Antibody Fv design against SecB from Moorella

The target was the preprotein translocase subunit SecB from Moorella: MIDKSIESNLIFRGYKVLHLSYKLNQNFKSQKNKSIPLDFKVRTESTVDETNNEITVDLFCNIFEESPEKDNPFHLEVNLRGWFKTNSAVEKNELYRYAEINAPAILFPS

The starting Fv, numbered sequentially along its heavy (H:) and light (L:) chains, was: VH: EVQLQESGPSLVKPSQTLSLTCSVTGDSGPIKYWNWIRKFPGNKLEYMGYIFFDDTTNYNPSLKSRISITRDTSKNQYYLQLNSVTTEDTATYYCARSRPLSDKMYWGQGTTLTVSS VL: DVLMTQTPLSLPVSLGDQASISCRSSQSLVDIFGNTFLEWYLQKPGQSPKLLIYKVSNRASGVPDRFSGSGSGTDFTLKISRVEAEDLGVYYCFQDTHRPPTFGAGTKLELK

Structure prediction before any mutation:
Amino acid sequence: MIDKSIESNLIFRGYKVLHLSYKLNQNFKSQKNKSIPLDFKVRTESTVDETNNEITVDLFCNIFEESPEKDNPFHLEVNLRGWFKTNSAVEKNELYRYAEINAPAILFPS
Amino acid sequence: EVQLQESGPSLVKPSQTLSLTCSVTGDSGPIKYWNWIRKFPGNKLEYMGYIFFDDTTNYNPSLKSRISITRDTSKNQYYLQLNSVTTEDTATYYCARSRPLSDKMYWGQGTTLTVSS
Amino acid sequence: DVLMTQTPLSLPVSLGDQASISCRSSQSLVDIFGNTFLEWYLQKPGQSPKLLIYKVSNRASGVPDRFSGSGSGTDFTLKISRVEAEDLGVYYCFQDTHRPPTFGAGTKLELK
Repeated sequence: MIDKSIESNLIFRGYKVLHLSYKLNQNFKSQKNKSIPLDFKVRTESTVDETNNEITVDLFCNIFEESPEKDNPFHLEVNLRGWFKTNSAVEKNELYRYAEINAPAILFPS
Repeated sequence: EVQLQESGPSLVKPSQTLSLTCSVTGDSGPIKYWNWIRKFPGNKLEYMGYIFFDDTTNYNPSLKSRISITRDTSKNQYYLQLNSVTTEDTATYYCARSRPLSDKMYWGQGTTLTVSS
Repeated sequence: DVLMTQTPLSLPVSLGDQASISCRSSQSLVDIFGNTFLEWYLQKPGQSPKLLIYKVSNRASGVPDRFSGSGSGTDFTLKISRVEAEDLGVYYCFQDTHRPPTFGAGTKLELK
């Protein structure tokens, strides 16, 4: 018998990469005694369709700014979108909790 | 530098459709939201919705049945339609461009639209 | 929708006064990554809203030191240490952590 836990109430329907850009800095000069701090930014934005019990999550991620004033080894930019559906018995307050917490965590587990 | 300009009629009659255009210059890059925001008499601001760079839209639920946001990328123009207007839709309308990982939103100058018979 | 309750709605001041504006959200504005997308805008007559503070406490480029933002979770404050004539107008808090983004009702900063 399968446990009908919180995960049975949230179904991951799939994802799509909407944008991916990687730009190598071919002029980057590695320095032996100098580490490069990771410049990492991440954000999710969730949209709820209450009528259909559907959740869409956009994940945005940047690594290093594309900046002429900074000598970074590369620039990476990603936009990924995930689709989710909930059980129709889920209350509306819980639907928004799934949208803001559980669904984003599936796309970007930390 | 990105510049946005709203245009359209200054007066619309009740029950008609409000239609506004946002014209954009100096914009580049793919990941962007084109937002519509309005300011009512009395200074209340309301976020209306956006169109995203892949043509997906998101609307404020309070407007869901009446609002449509579209674009023409060949003209760099973004359009707001609001159906079945009433005098309560009288406001100054702004278009604005945002990016998800940027702290700065670029606003148009705004256009005032009055709904009156 | 996240309700943003802003107080006071009108704030009469004399030039040189300290001013304080409160903003409370109906739910936490902290996302799962620890970001808090709470902003403050100033709109002067005849102008579009201008960003003052982003992510609770960071001043936007060109914004004077007399503006400061603070708070966490659901309670946020904008302070002006010494009000100048150019500071008069309507101040809005704005959240962009939750969809749809929402504004506070505004606080009109005006001379007594």

All structures and binding outcomes here came from computational prediction, not from measurement.

Binding after H:I31A/L:I32M/L:R99H was predicted to be the same as for the starting design, the initial reference. In CDR-H1, H:I31 had packed against H19, F60, E77 and N79 (unprefixed residues are the target's), whereas alanine only grazed H19. Histidine gave up the salt bridge from L:R99 to E45, and H:Y33 also lost E45. In CDR-L1, methionine kept the helix contacts with I101 and P104 and added A105. Gains and losses may have cancelled, and the reference stayed.

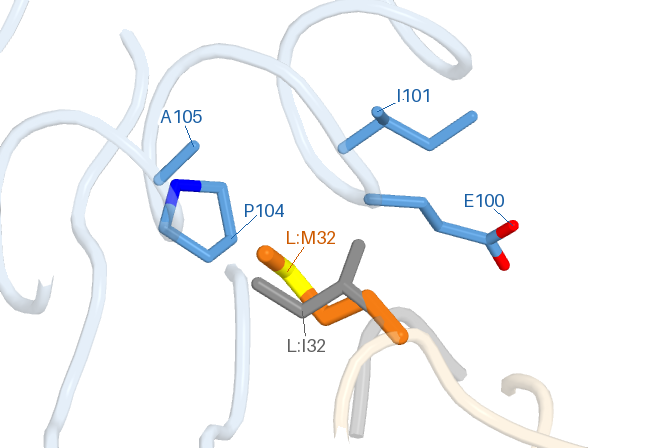
L:I32M beside target E100, I101, P104 and A105, with the old side chain gray, the new one orange and the target's residues blue. Only one of the repeated predictions is pictured each time, with dashes for its possible hydrogen bonds; some don't hold up in repeat predictions, and the text doesn't count them.

The candidate H:L101F/L:F37I/L:D96P had an unfavorable predicted effect on binding. Phenylalanine in CDR-H3 kept the leucine's contacts with K41, V42, F60, C61 and N62 and added R43. The light chain, however, nearly let go of R43, losing the packing of L:F37 and both the salt bridge and backbone hydrogen bond of L:D96. That loss was the likeliest cause, though no mutation was tested alone.

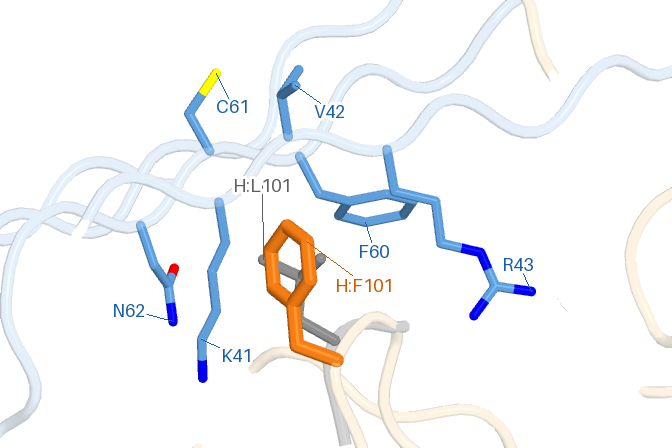
H:L101F with target K41, V42, R43, F60, C61 and N62.

The expected effect of L:I32V/L:N35G/L:R99Q on affinity was severely detrimental. The complex could not be modelled with confidence, so there were no new contacts to read. In the reference, L:I32 lay against the helix, L:N35 hydrogen-bonded to the V42 backbone and L:R99 paired with E45. Shortening the first, removing the second's side chain and neutralizing the third may together have been too much.

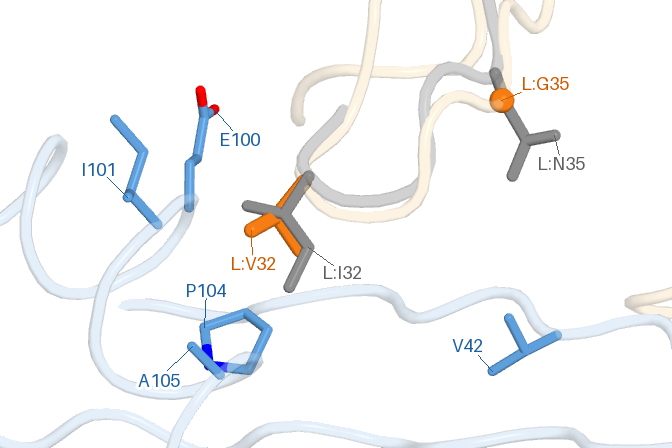
L:I32V and L:N35G with target V42, E100, I101, P104 and A105.

The predicted affinity of H:P30T/H:P100T/L:F37Y, set against the reference, came out far behind, again without a reliable pose. H:P30 had rested on H19 and L:F37 on R43, while H:P100 had packed on F60 and hydrogen-bonded to R43 through its backbone. Replacing prolines can loosen loops, but the three mutations could not be separated here.

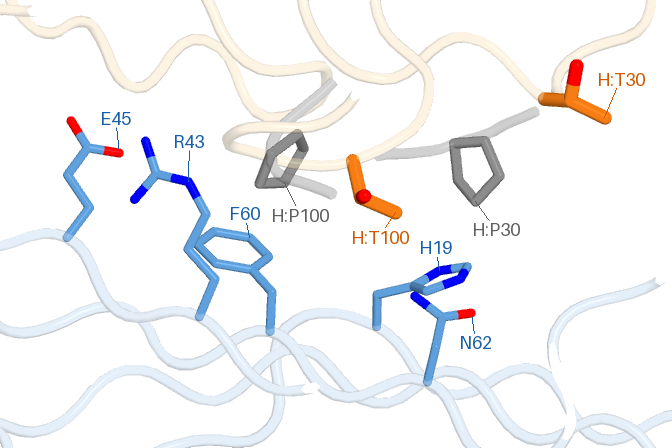
H:P100T and H:P30T with target H19, R43, E45, F60 and N62.

Per the model, L:I32L probably did not alter affinity for the target. Leucine shifted along the helix, touching P104 and A105 where isoleucine had touched I101 and P104. This nonpolar patch seemed to accept either shape, and the reference was retained.

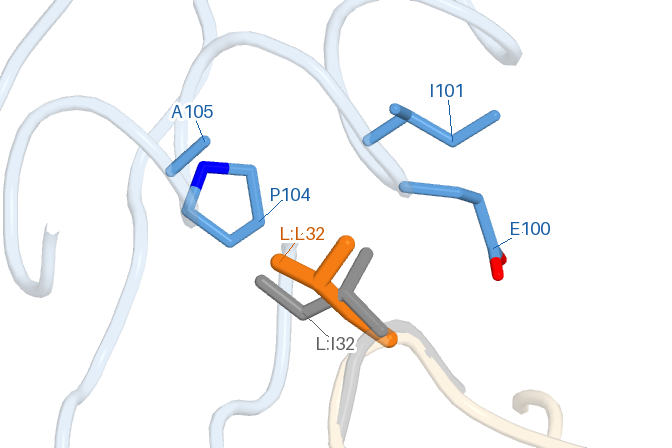
L:I32L with target E100, I101, P104 and A105.

Binding after H:I31Y/H:P100F/L:H98R was computed to be weaker. Tyrosine hydrogen-bonded to H19 and the L18 backbone but abandoned F60, E77 and N79. Arginine turned the hydrogen bond between L:H98 and E100 into a salt bridge. Phenylalanine packed on R43, E45 and F60 but lacked the proline's backbone bond to R43, and H:P30, H:Y33 and L:F33 each lost some packing. The new polar contacts apparently did not make up for the disruption over the strands.

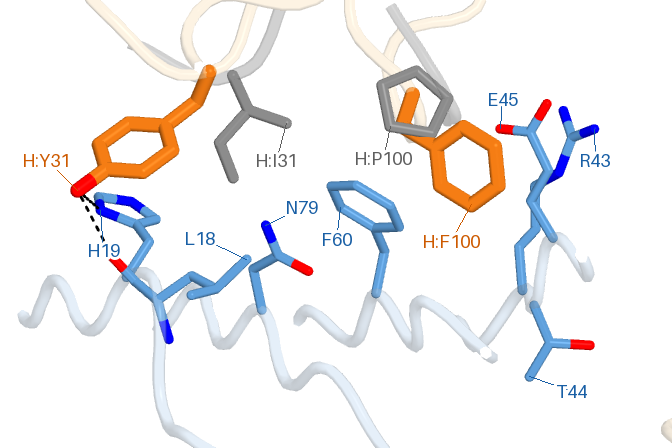
H:I31Y and H:P100F with target L18, H19, R43, T44, E45, F60 and N79.

On its own, H:P100W was predicted to be unfavorable for binding. Tryptophan packed against R43 and F60, but the backbone hydrogen bond to R43 disappeared and the pose moved, taking H:Y33 off E45 and H:I31 off E77. This suggested that the compact proline held CDR-H3 in a shape that a large ring could not reproduce.

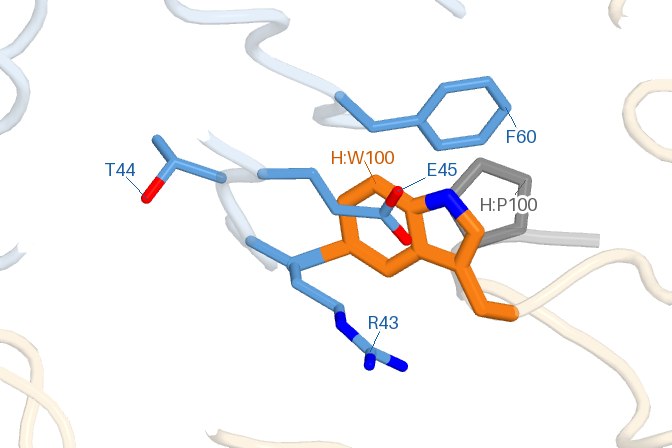
H:P100W with target R43, T44, E45 and F60.

No effect on affinity was expected from L:R99G. Glycine in CDR-L3 lost the salt bridge to E45 and the packing on S46, and only brushed E100. H:Y50 came into contact with E45, while H:Y33 lost its hydrogen bond there, H:I31 left E77 and L:F33 left R43. The contacts did not explain the neutral result, but the salt bridge seemed dispensable. The arginine stayed in the reference.

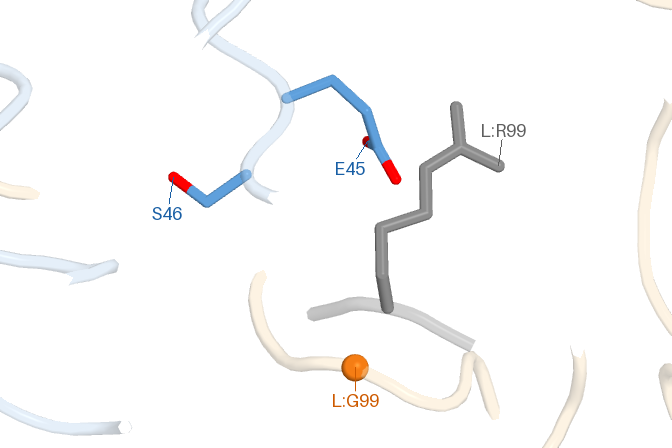
L:R99G with target E45 and S46.

The modelled affinity of L:F33R came out even with the reference. Phenylalanine had packed against V42, R43, T44 and F108. Arginine kept only F108, adding hydrogen bonds to its backbone and to S110, while L:N35 lost its bond to V42. Polar contacts at the end of the target chain apparently substituted for strand packing, and the mutation was not kept.

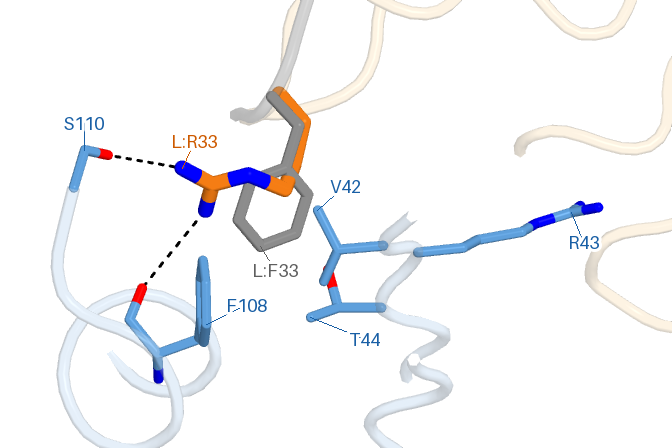
L:F33R with target V42, R43, T44, F108 and S110.

According to the model, H:P100E probably lowered affinity sharply, and no dependable pose emerged. Glutamate might have been expected to pair with R43, but the proline's site also adjoined the hydrophobic F60 and the acidic E45. A negative charge there, along with the loss of the ring's rigidity, was a plausible cause. Every candidate replacing this proline had now fallen behind.

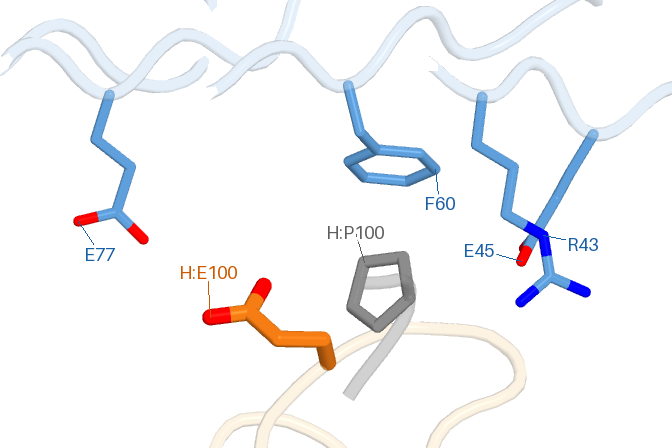
H:P100E, laid onto the reference pose, with target R43, E45, F60 and E77.

Binding after H:N58F was predicted to be stronger, and this candidate became the reference. In CDR-H2, asparagine had hydrogen-bonded to T47, whereas phenylalanine made no consistent target contact. L:R99 gained a hydrogen bond to the S46 backbone, and H:Y33 lost its hold on E45. The gain belonged to this one mutation, but the contacts did not clearly explain it. The ring may have acted indirectly, by settling neighboring loops.

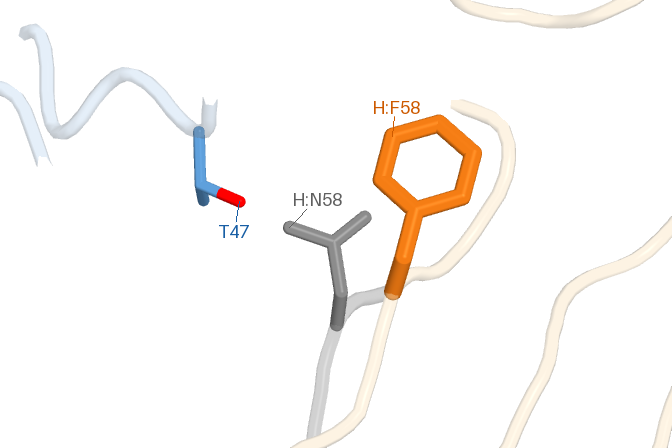
H:N58F with target T47.

Built on that reference, H:Y33R/H:F52Y/H:T56S was computed to be neutral for binding. H:Y33, by then resting on F60, became an arginine that formed a salt bridge with E45. H:Y52 kept the phenylalanine's contact with F60 and added packing and a hydrogen bond to N79. Serine preserved the threonine's hydrogen bond to R81, while L:H98 lost its packing on E100. The added polar bonds may only have repaid the cost of shedding water, and the reference stood.

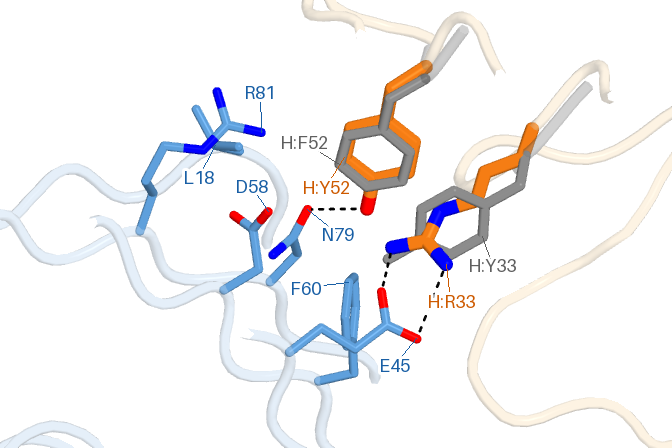
H:F52Y and H:Y33R with target L18, E45, D58, F60, N79 and R81.

The predicted effect of H:P30T/H:Y33H/H:T56S on affinity was beneficial, and all three mutations were carried into a new reference. Threonine still packed on H19 and serine still bonded to R81. Histidine exchanged the tyrosine's packing on F60 for a hydrogen bond to E45, while H:F52 gained N79 and H:P100 gained E45. A compact donor may have let the loops sit closer, but the histidine was not tested alone. H:P30T was evidently tolerable here, which pointed the earlier failure toward its companions, H:P100T and L:F37Y.

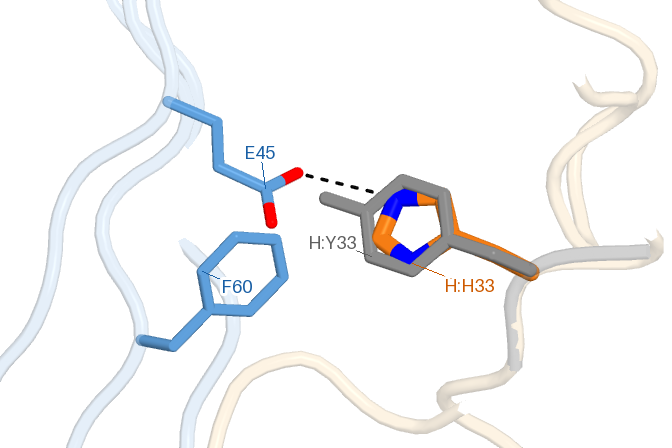
H:Y33H with target E45 and F60.

Set against this reference, the computed affinity of H:F52W/L:I32F/L:D96A came out far behind. Tryptophan stayed on F60 and traded packing on N79 for a hydrogen bond, and L:F32 kept the isoleucine's contacts with I101, P104 and A105. Alanine retained the backbone bond to R43 but lost the salt bridge. L:F33 gained L59 and L:R99 paired with D58, losing its bond to S46, while H:P100 left E45. The missing charge pair and the tryptophan's bulk were both plausible causes.

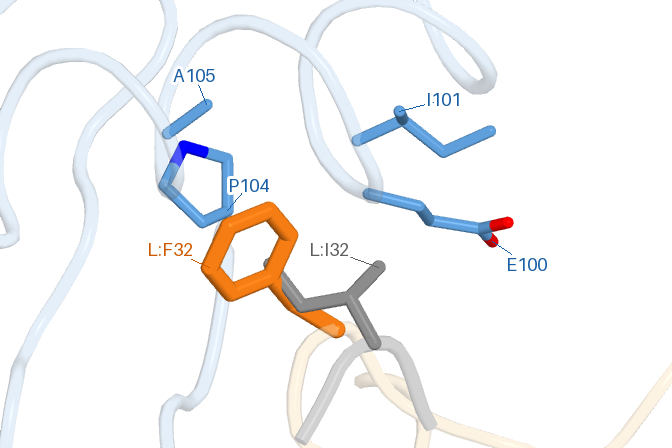
L:I32F with target E100, I101, P104 and A105.

Per the model, H:S56Y/L:I32Y/L:F37L probably left affinity unchanged. H:Y56 replaced the hydrogen bond to R81 with one to T47 and packed against target T56 and R81. L:Y32 kept the helix contacts and reached the backbone of F108 and S110. Leucine still packed on R43, while L:R99 lost its bond to S46. These sites seemed to have room for such changes without benefiting overall, and none was kept.

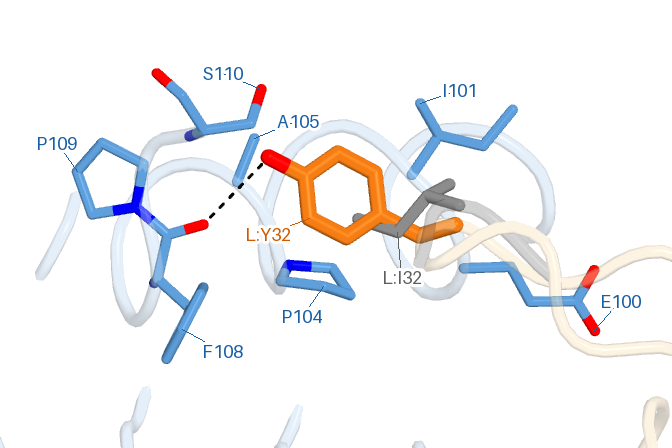
L:I32Y with target E100, I101, P104, A105, F108, P109 and S110.

Binding after H:Y50I/H:F53H/L:D96E was predicted to be much weaker. Isoleucine lost the tyrosine's faint contact with E45. H:H53 kept L18 but left H19 to hydrogen-bond with N79, and glutamate preserved both bonds to R43. Nearby, H:T30 lost H19, H:I31 lost N79 and H:H33 lost its bond to E45. New packing appeared on F60, T47 and E45. With the R43 pair intact, disturbed heavy-chain loops seemed the likelier cause, although the longer acid could not be cleared.

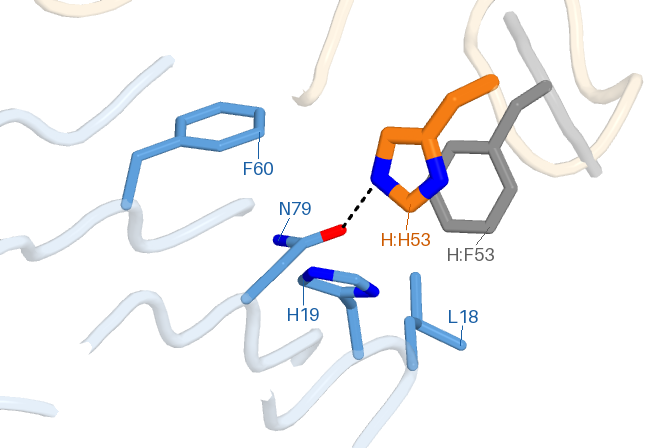
H:F53H with target L18, H19, F60 and N79.

The candidate H:T30S was modelled as neutral for binding. Without the threonine's methyl group, serine made only glancing contact with H19. That packing apparently contributed little, and threonine was retained.

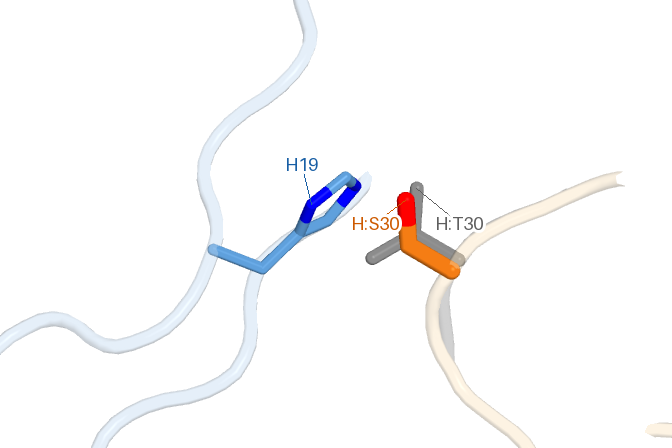
H:T30S with target H19.

The best design overall was H:P30T/H:Y33H/H:T56S/H:N58F, with the light chain unchanged. It had a confidently modelled interface and was predicted to bind far better than the start. Its sequence was: VH: EVQLQESGPSLVKPSQTLSLTCSVTGDSGTIKHWNWIRKFPGNKLEYMGYIFFDDSTFYNPSLKSRISITRDTSKNQYYLQLNSVTTEDTATYYCARSRPLSDKMYWGQGTTLTVSS VL: DVLMTQTPLSLPVSLGDQASISCRSSQSLVDIFGNTFLEWYLQKPGQSPKLLIYKVSNRASGVPDRFSGSGSGTDFTLKISRVEAEDLGVYYCFQDTHRPPTFGAGTKLELK

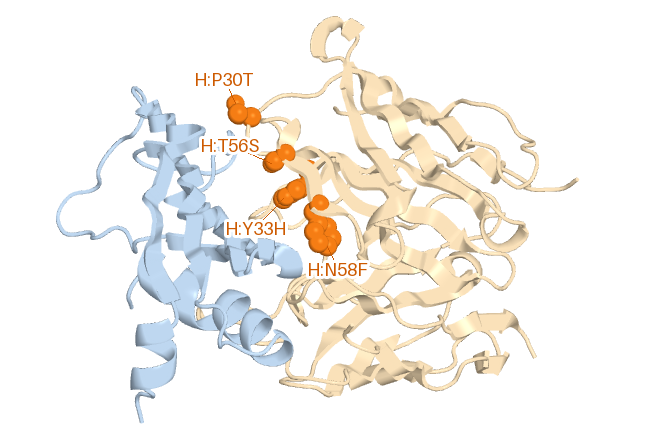
The whole final complex, with the target pale blue, the binder pale orange and the side chains that differ from the start as orange spheres.

The predictions favored a binder that held the target's strands around R43, E45 and F60. At R43, that meant proline at H:100, an acid at L:96 and a hydrophobic side chain at L:37. Every candidate that replaced the proline or the aspartate fell behind, although only the proline was tested alone, with tryptophan and glutamate both unfavorable. Around F60, the best design packed the hydrophobic H:I31, H:F52 and H:L101, with H:F53 covering L18 and H19, and H:D54 and H:S56 making polar bonds to R81. E45 was best served by the combination containing histidine at H:33, and phenylalanine at H:58 was the only mutation shown to help alone.

The edges were more forgiving. L:32 accepted several aliphatic side chains and tyrosine against the helix, while single changes at H:30, L:33 and L:99 made little predicted difference. The predictions argued for keeping the R43 bonds, for caution in changing H:Y50, H:F52 and H:F53 or in stripping several light-chain contacts at once, and against counting on extra hydrogen bonds or salt bridges alone to improve binding.